Client: The target is an anti-sigma factor antagonist from Pseudonocardiaceae: MELVITADRSDDAVIVRAKGEVDLGTVAQLTSALDAACDEASPPLAVVADLGGVTFLASSGLSALVRAHERCEDAGTPLRVIVGNRAVLRGFEVTGLDKLLDIREGE

The starting antibody Fv, numbered sequentially along each chain, is: VH: QVQLQESGAGLVKPSETLSLTCGVAGGSISGYAWSWIRQPPGKGLEWIGEIYDSRGTNYNPSLKSRVTISVDTSKSQFSLKLSSVTAADTAVYYCARPDPEDVVGGTFAYWGQGTLVTVSS VL: DIQMTQSPSILSASVGDRVTITCRASQSIYVFLAWYQQKPGKAPTLVIYDATTLQSGVPSRFSGTESGTEFTLTISSLQPDDFATYYCQQSFDGPSTFGQGTKLEIK

Predicted starting complex, target first:
């Protein structure tokens, strides 16, 4: 399944929305979008990684989000991650990365 | 249980192309990142690259200009080509795959037995 | 590239000893660290992944720790089967890289 990335902006955040599967073949798109969002989101803006449409998140996707967290921390920018299903949330939980990242469940 | 087996010529002349195949038995080739890793005799391990199905590759930058990894799902095989070899490419070559229950991935739970490739005139 | 530095390079020990091998990453790699055991003429075998999680079938005398960029592999009571070379491996960013190895040999 392809990965579709869209970017958006609200008064409070730069938003990266992902739909599909994040794996070795697609993760570069997510990484590029997160990097751009972090560069754009000068404080006080936050970055929101909206993975609500993501059905599969491989290890490369997990590490991409942790790298985005590092980048945002260095810039003084909050990062929030929205997950849309239990399987994706489980990947963060089993690694303990849910304690590092601000993970929110979407509707 | 999945089993991996490297095959190919064990002797390659300098400047030629090293070519290896990893046969995959007892499991699906789809859904995993398949890696090649090498180890020069008496030395440590070097990751060469990986392929996920036929959708993408990721290569070690130190080797990227010379490496091609491909997959043939109909034969349950993936392969390594390394061009323009020198004596520095002499090593045991391994193919490897992560554990299906490791939700994080990125580690190598299953390895082939390894095959020595010597680059010599 | 992330450099992984192991210490010591060679460790001499006796059956029953508690031994610790250290791996230091050149930058933060979070939990993306694995340990491998390799015996002469054999492929490496996975011992620990996610920094602290034992691979299935690995004896409980093996354990891993994480503190910042420093990771350890500990064998609580060394057995004859444990004499081997050990490698750490990061999978966080860039090319996956291994430490240079620690040879654990009989004293």
């Amino acid at each position: 399944m392809e990965l579709v990335i869209t970017a958006d902006r609200s008064d409070d955040a730069v938003i990266v929305r992902a739909k599909g599967e994040v794996d070795l073949g697609t993760v570069a798109q997510l990484t590029s979008a997160l990097d751009a969002a972090c560069d754009e989101a000068s404080p006080p803006l936050a970055v929101v990684a909206d993975l609500g449409g993501v059905t599969f998140l491989a290890s490369s996707g997990l590490s991409a989000l942790v790298r985005a967290h590092e980048r945002c921390e260095d810039a003084g920018t909050p990062l929030r991650v929205i997950v849309g299903n239990r399987a994706v949330l489980r990947g963060f939980e089993v690694t303990g990365l849910d304690k590092l990242l601000d993970i929110r469940e979407g509707e | 249980q999945v089993q991996l087996q490297e095959s190919g010529a064990g002797l390659v002349k300098p400047s030629e192309t090293l070519s290896l195949t990893c046969g995959v038995a007892g499991g699906s080739i789809s859904g995993y990142a398949w890696s090649w890793i090498r180890q020069p005799p008496g030395k440590g391990l070097e990751w060469i690259g990986e392929i996920y199905d036929s959708r993408g590759t990721n290569y070690n930058p130190s080797l990227k200009s010379r490496v091609t990894i491909s997959v043939d799902t109909s034969k349950s095989q993936f392969s390594l080509k390394l061009s323009s070899v020198t004596a520095a490419d002499t090593a045991v070559y391994y193919c490897a795959r992560p554990d299906p229950e490791d939700v994080v991935g990125g580690t190598f739970a299953y390895w082939g037995q390894g095959t020595l490739v010597t680059v010599s005139s | 590239d992330i450099q992984m530095t192991q210490s010591p390079s060679i460790l001499s020990a006796s059956v029953g000893d508690r031994v610790t091998i250290t791996c230091r990453a050149s930058q933060s790699i979070y939990v993306f660290l694995a340990w491998y055991q390799q015996k002469p003429g054999k492929a490496p075998t996975l011992v620990i992944y996610d920094a602290t999680t034992l691979q299935s079938g690995v004896p409980s005398r093996f354990s891993g720790t994480e503190s910042g960029t420093e990771f350890t592999l500990t064998i609580s009571s060394l057995q004859p089967d444990d004499f081997a070379t050990y490698y750490c491996q990061q999978s966080f960013d860039g090319p996956s890289t291994f430490g240079q190895g620690t040879k654990l040999e009989i004293k």

Consultant: All structures and binding effects here are predictions, not experimental findings.

Client: What does light-chain Y30->V do?

Consultant: It ranks worse than the starting design, our parent. The CDR-L1 tyrosine lies against target V66, E70 and L100. Valine may be too short to span that patch, though the variant cannot be placed reliably.

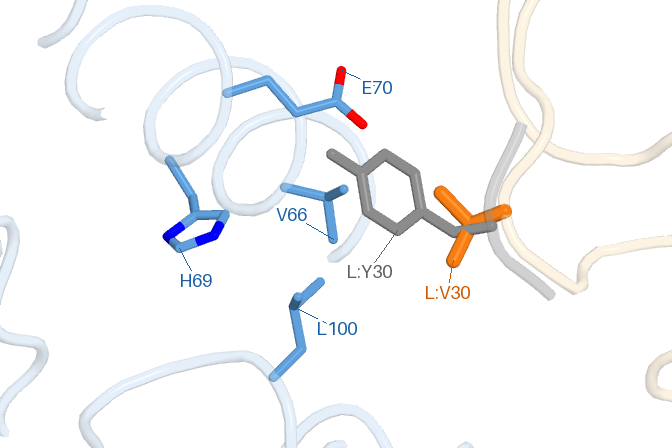
Light-chain Y30->V, old side chain gray and new orange, with target V66, H69, E70 and L100 in blue. Each close-up shows one of several predicted models, with close polar atoms joined by dashes; the text follows the consensus of the predictions, so the two can differ.

Client: And heavy-chain R55->I/N58->F?

Consultant: The pair is computed to be unfavorable. In CDR-H2, R55 forms a salt bridge with target D23, while N58 only grazes target L24. Isoleucine cannot pair with a charge, a plausible cost, but the new geometry is uncertain and either substitution could be responsible.

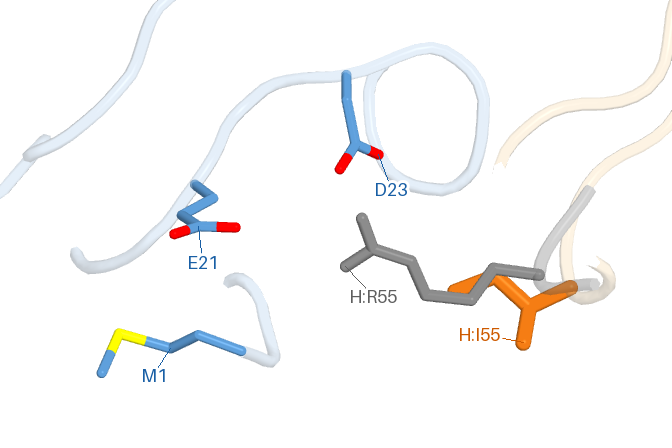
Heavy-chain R55->I overlaid on the parent's pose, near target M1, E21 and D23.

Client: How about heavy-chain G56->I/light-chain F92->Y?

Consultant: The modelled interaction gets weaker. Heavy-chain G56 hardly reaches target L24. Light-chain F92, in CDR-L3, rests on target S63, V66 and R67, with a backbone hydrogen bond to R67. Lost glycine flexibility or the added hydroxyl might interfere; no dependable structure settles it.

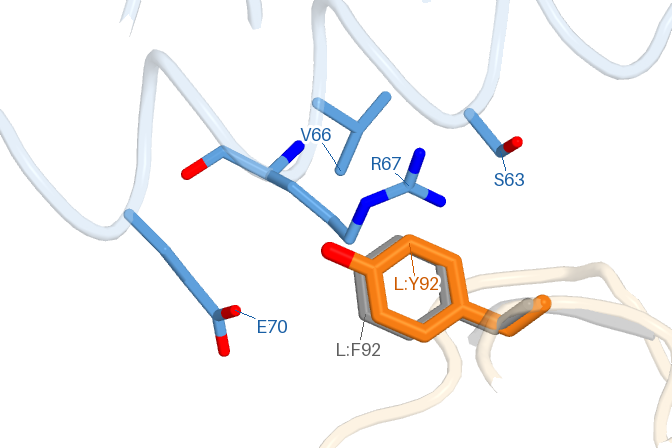
Light-chain F92->Y overlaid on the parent's pose, near target S63, V66, R67 and E70.

Client: What happens with heavy-chain E50->Q/light-chain F32->Q?

Consultant: This is predicted to destabilize the complex. Heavy-chain E50 touches target L24, and light-chain F32 covers target L62, S63 and L97. Polar glutamine may suit that largely hydrophobic patch poorly, but neither substitution is isolated and the new contacts are unclear.

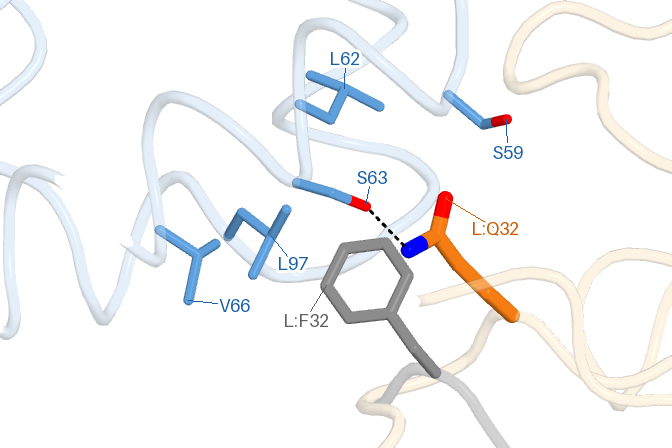
Light-chain F32->Q with target S59, L62, S63, V66 and L97.

Client: And heavy-chain Y52->V/light-chain Y30->P?

Consultant: That ranks worse than the parent. It removes the heavy-chain ring lying on target D23 and L24, and the light-chain ring on target V66, E70 and L100. Proline could also distort CDR-L1, although the resulting arrangement is unresolved.

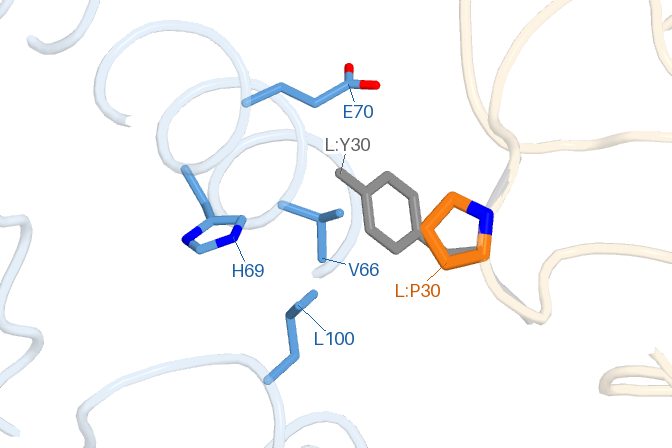
Light-chain Y30->P overlaid on the parent's pose, near target V66, H69, E70 and L100.

Client: What about light-chain D93->E?

Consultant: It is computed to be unfavorable. D93, in CDR-L3, sits against target R67 and forms a salt bridge with it. Glutamate keeps the charge but is longer, so reach may matter, though there is no trustworthy pose to confirm that.

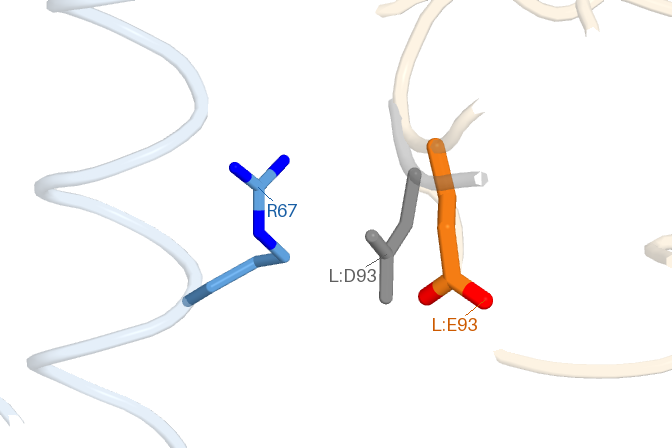
Light-chain D93->E beside target R67.

Client: How does light-chain F92->W fare?

Consultant: The modelled interaction weakens. Tryptophan's placement is uncertain, but its larger ring may not fit where phenylalanine meets the target helix at S63, V66 and R67.

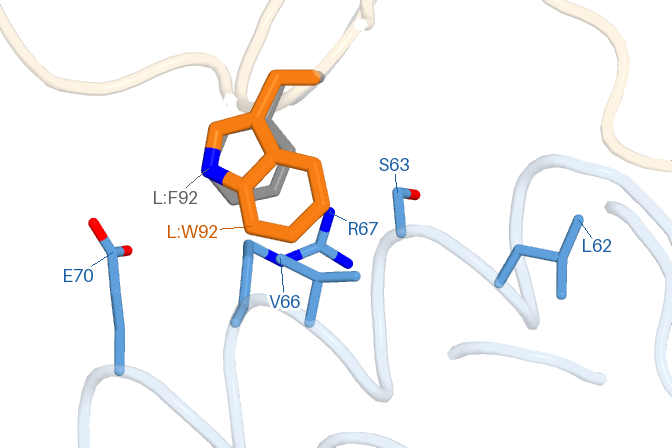
Light-chain F92->W overlaid on the parent's pose, near target L62, S63, V66, R67 and E70.

Client: And light-chain D93->S?

Consultant: Serine ranks worse. Its contacts cannot be assigned, but a neutral side chain cannot keep the salt bridge to target R67, which probably contributes.

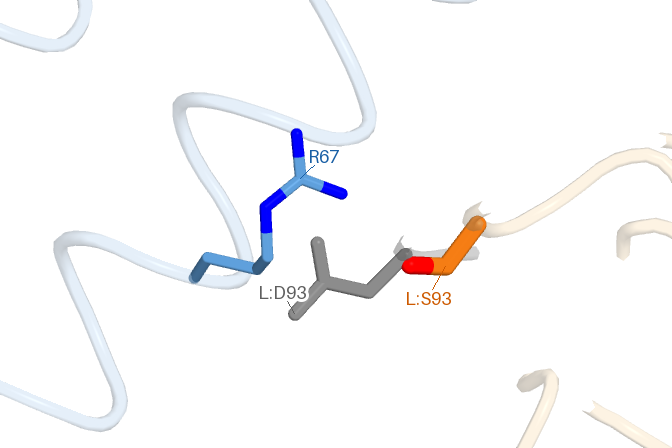
Light-chain D93->S beside target R67.

Client: What comes of heavy-chain N58->T/light-chain D93->L?

Consultant: Together they are predicted to destabilize the complex, so the start remains the parent. Heavy-chain N58 merely brushes target L24, while light-chain leucine removes the charge facing target R67. The structure is doubtful and the effects inseparable, but all three replacements fit a preference for aspartate at 93.

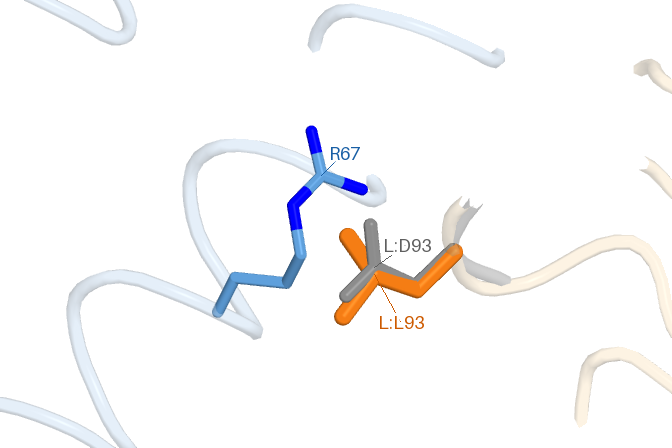
Light-chain D93->L overlaid on the parent's pose, near target R67.

Client: How about heavy-chain Y52->H/light-chain F32->T?

Consultant: This variant ranks better and becomes the parent. Heavy-chain H52 has no consistent contact, where tyrosine meets target D23 and L24. Light-chain T32 touches target T95 instead of L62, S63 and L97.

The binder also shifts. On the heavy chain, framework W47 replaces E50 against target L24, R55 gains packing with target E21 and F56, and V104 loses its backbone hydrogen bonds to target S59. The smaller side chains may allow a better overall seating, but neither can take the credit alone.

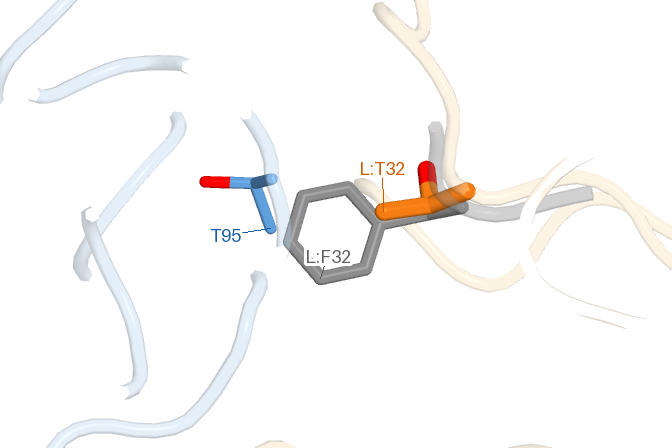
Light-chain F32->T near target T95, with the earlier binder overlaid on the new pose.

Client: What does heavy-chain N58->I do?

Consultant: The modelled interaction gets much weaker. In this parent, N58 lies against target L24 and hydrogen-bonds to D23 and the G25 backbone. Isoleucine's side chain can make neither bond, a likely explanation, although the variant's pose is unreliable.

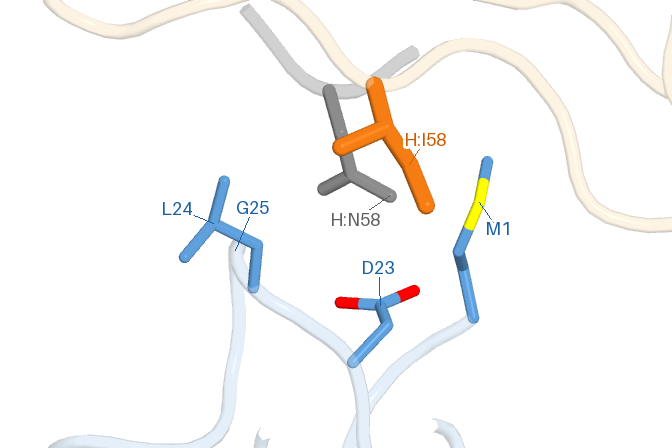
Heavy-chain N58->I with target M1, D23, L24 and G25.

Client: And light-chain V31->L?

Consultant: It is computed to be favorable and is carried forward. Valine in this CDR-L1 position contacts only target T95. Leucine also reaches V94 and gains a hydrogen bond between its backbone and T95's. That closer fit apparently outweighs a new like-charge approach between heavy-chain E50 and target D23.

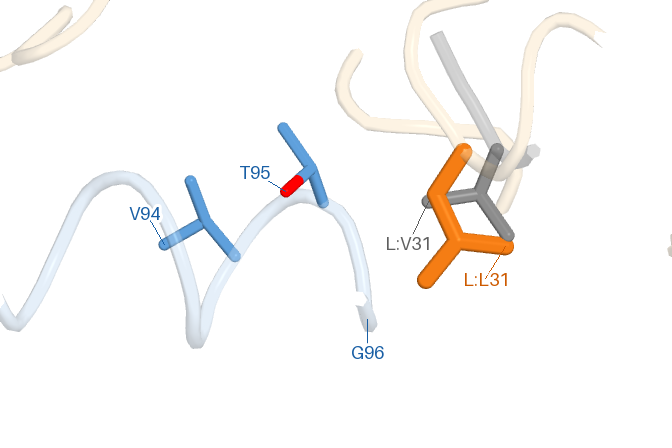
Light-chain V31->L with target V94, T95 and G96.

Client: What about light-chain S91->F?

Consultant: Phenylalanine is predicted to stabilize the complex and joins the parent. Either residue at this CDR-L3 position hydrogen-bonds through its backbone to target S59, so direct contacts do not explain the gain. Elsewhere, light-chain L31 picks up target G96, and heavy-chain S54 loses a backbone hydrogen bond with target M1.

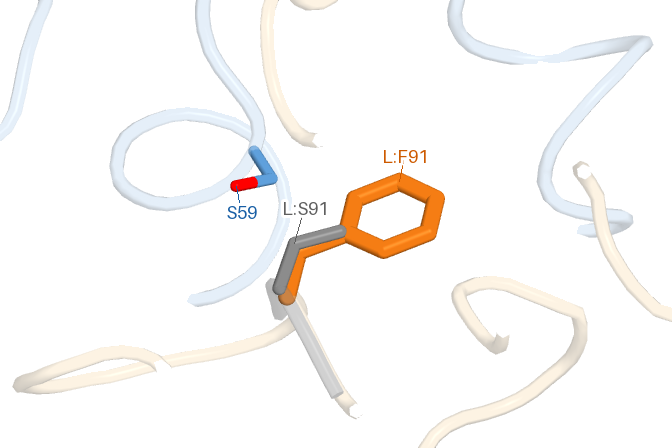
Light-chain S91->F beside target S59.

Client: How does heavy-chain R55->M/V104->L fare?

Consultant: It ranks far worse. Methionine still touches target E21 and F56 but gives up arginine's salt bridges to E21 and D23. In CDR-H3, L104 keeps target L62 but loses G91. Light-chain L31 also leaves target G96, while light-chain F92 gains a backbone hydrogen bond to target S59. The missing charge is a plausible cause, though leucine's bulk may contribute.

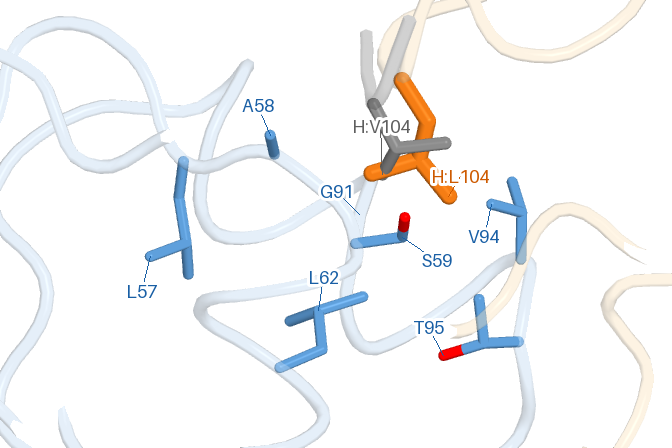
Heavy-chain V104->L with target residues including L62, G91, V94 and T95.

Client: And light-chain L31->N?

Consultant: That is computed to be strongly unfavorable. Asparagine stays against target T95 and hydrogen-bonds to the V94 backbone, but loses the backbone bond with T95 and the G96 contact. Heavy-chain R55 also loses its salt bridge to target E21, and light-chain D50 leaves target V94. Leucine's hydrophobic side chain may help position the wider interface.

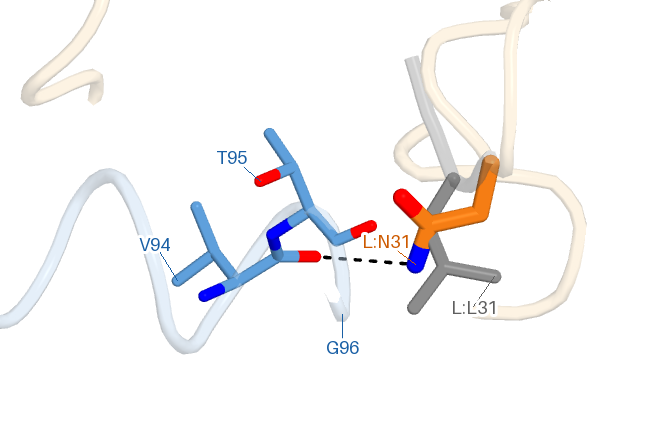
Light-chain L31->N with target V94, T95 and G96.

Client: Which design is best overall?

Consultant: The one carrying heavy-chain Y52->H and light-chain V31->L/F32->T/S91->F. It ranks far better than the start, with moderate confidence in its predicted interface: VH: QVQLQESGAGLVKPSETLSLTCGVAGGSISGYAWSWIRQPPGKGLEWIGEIHDSRGTNYNPSLKSRVTISVDTSKSQFSLKLSSVTAADTAVYYCARPDPEDVVGGTFAYWGQGTLVTVSS VL: DIQMTQSPSILSASVGDRVTITCRASQSIYLTLAWYQQKPGKAPTLVIYDATTLQSGVPSRFSGTESGTEFTLTISSLQPDDFATYYCQQFFDGPSTFGQGTKLEIK

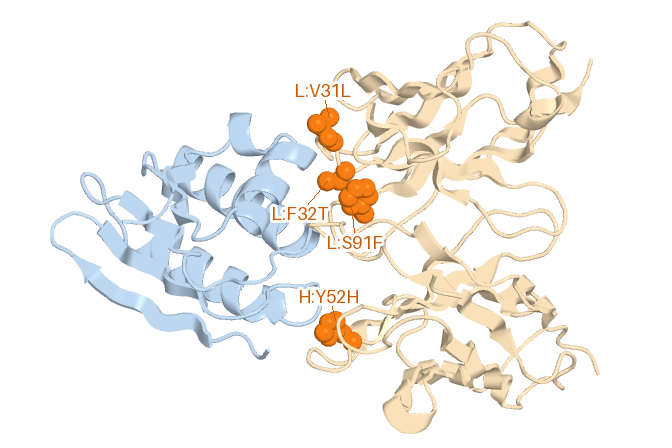
The final complex, target pale blue and binder pale orange, with side chains differing from the start as orange spheres.

Client: What does this target want from a binder?

Consultant: The predictions favor complementary charges: heavy-chain R55 against target E21 and D23, and light-chain D93 against target R67. They also favor asparagine at heavy-chain 58, bonding to the target's G25 backbone.

Hydrophobic packing comes from light-chain L31 on target T95 and G96, light-chain Y30 and F92 around target V66, heavy-chain W47 on target L24, and heavy-chain V104 on target L62 and G91. Heavy-chain H52 and light-chain T32 are favored as a pair, and light-chain F91 for unclear reasons.

The predictions argue against neutralizing those salt bridges, or using isoleucine at heavy-chain 58 or asparagine at light-chain 31. In the starting pose, they also disfavor shrinking light-chain Y30, enlarging F92 or lengthening D93.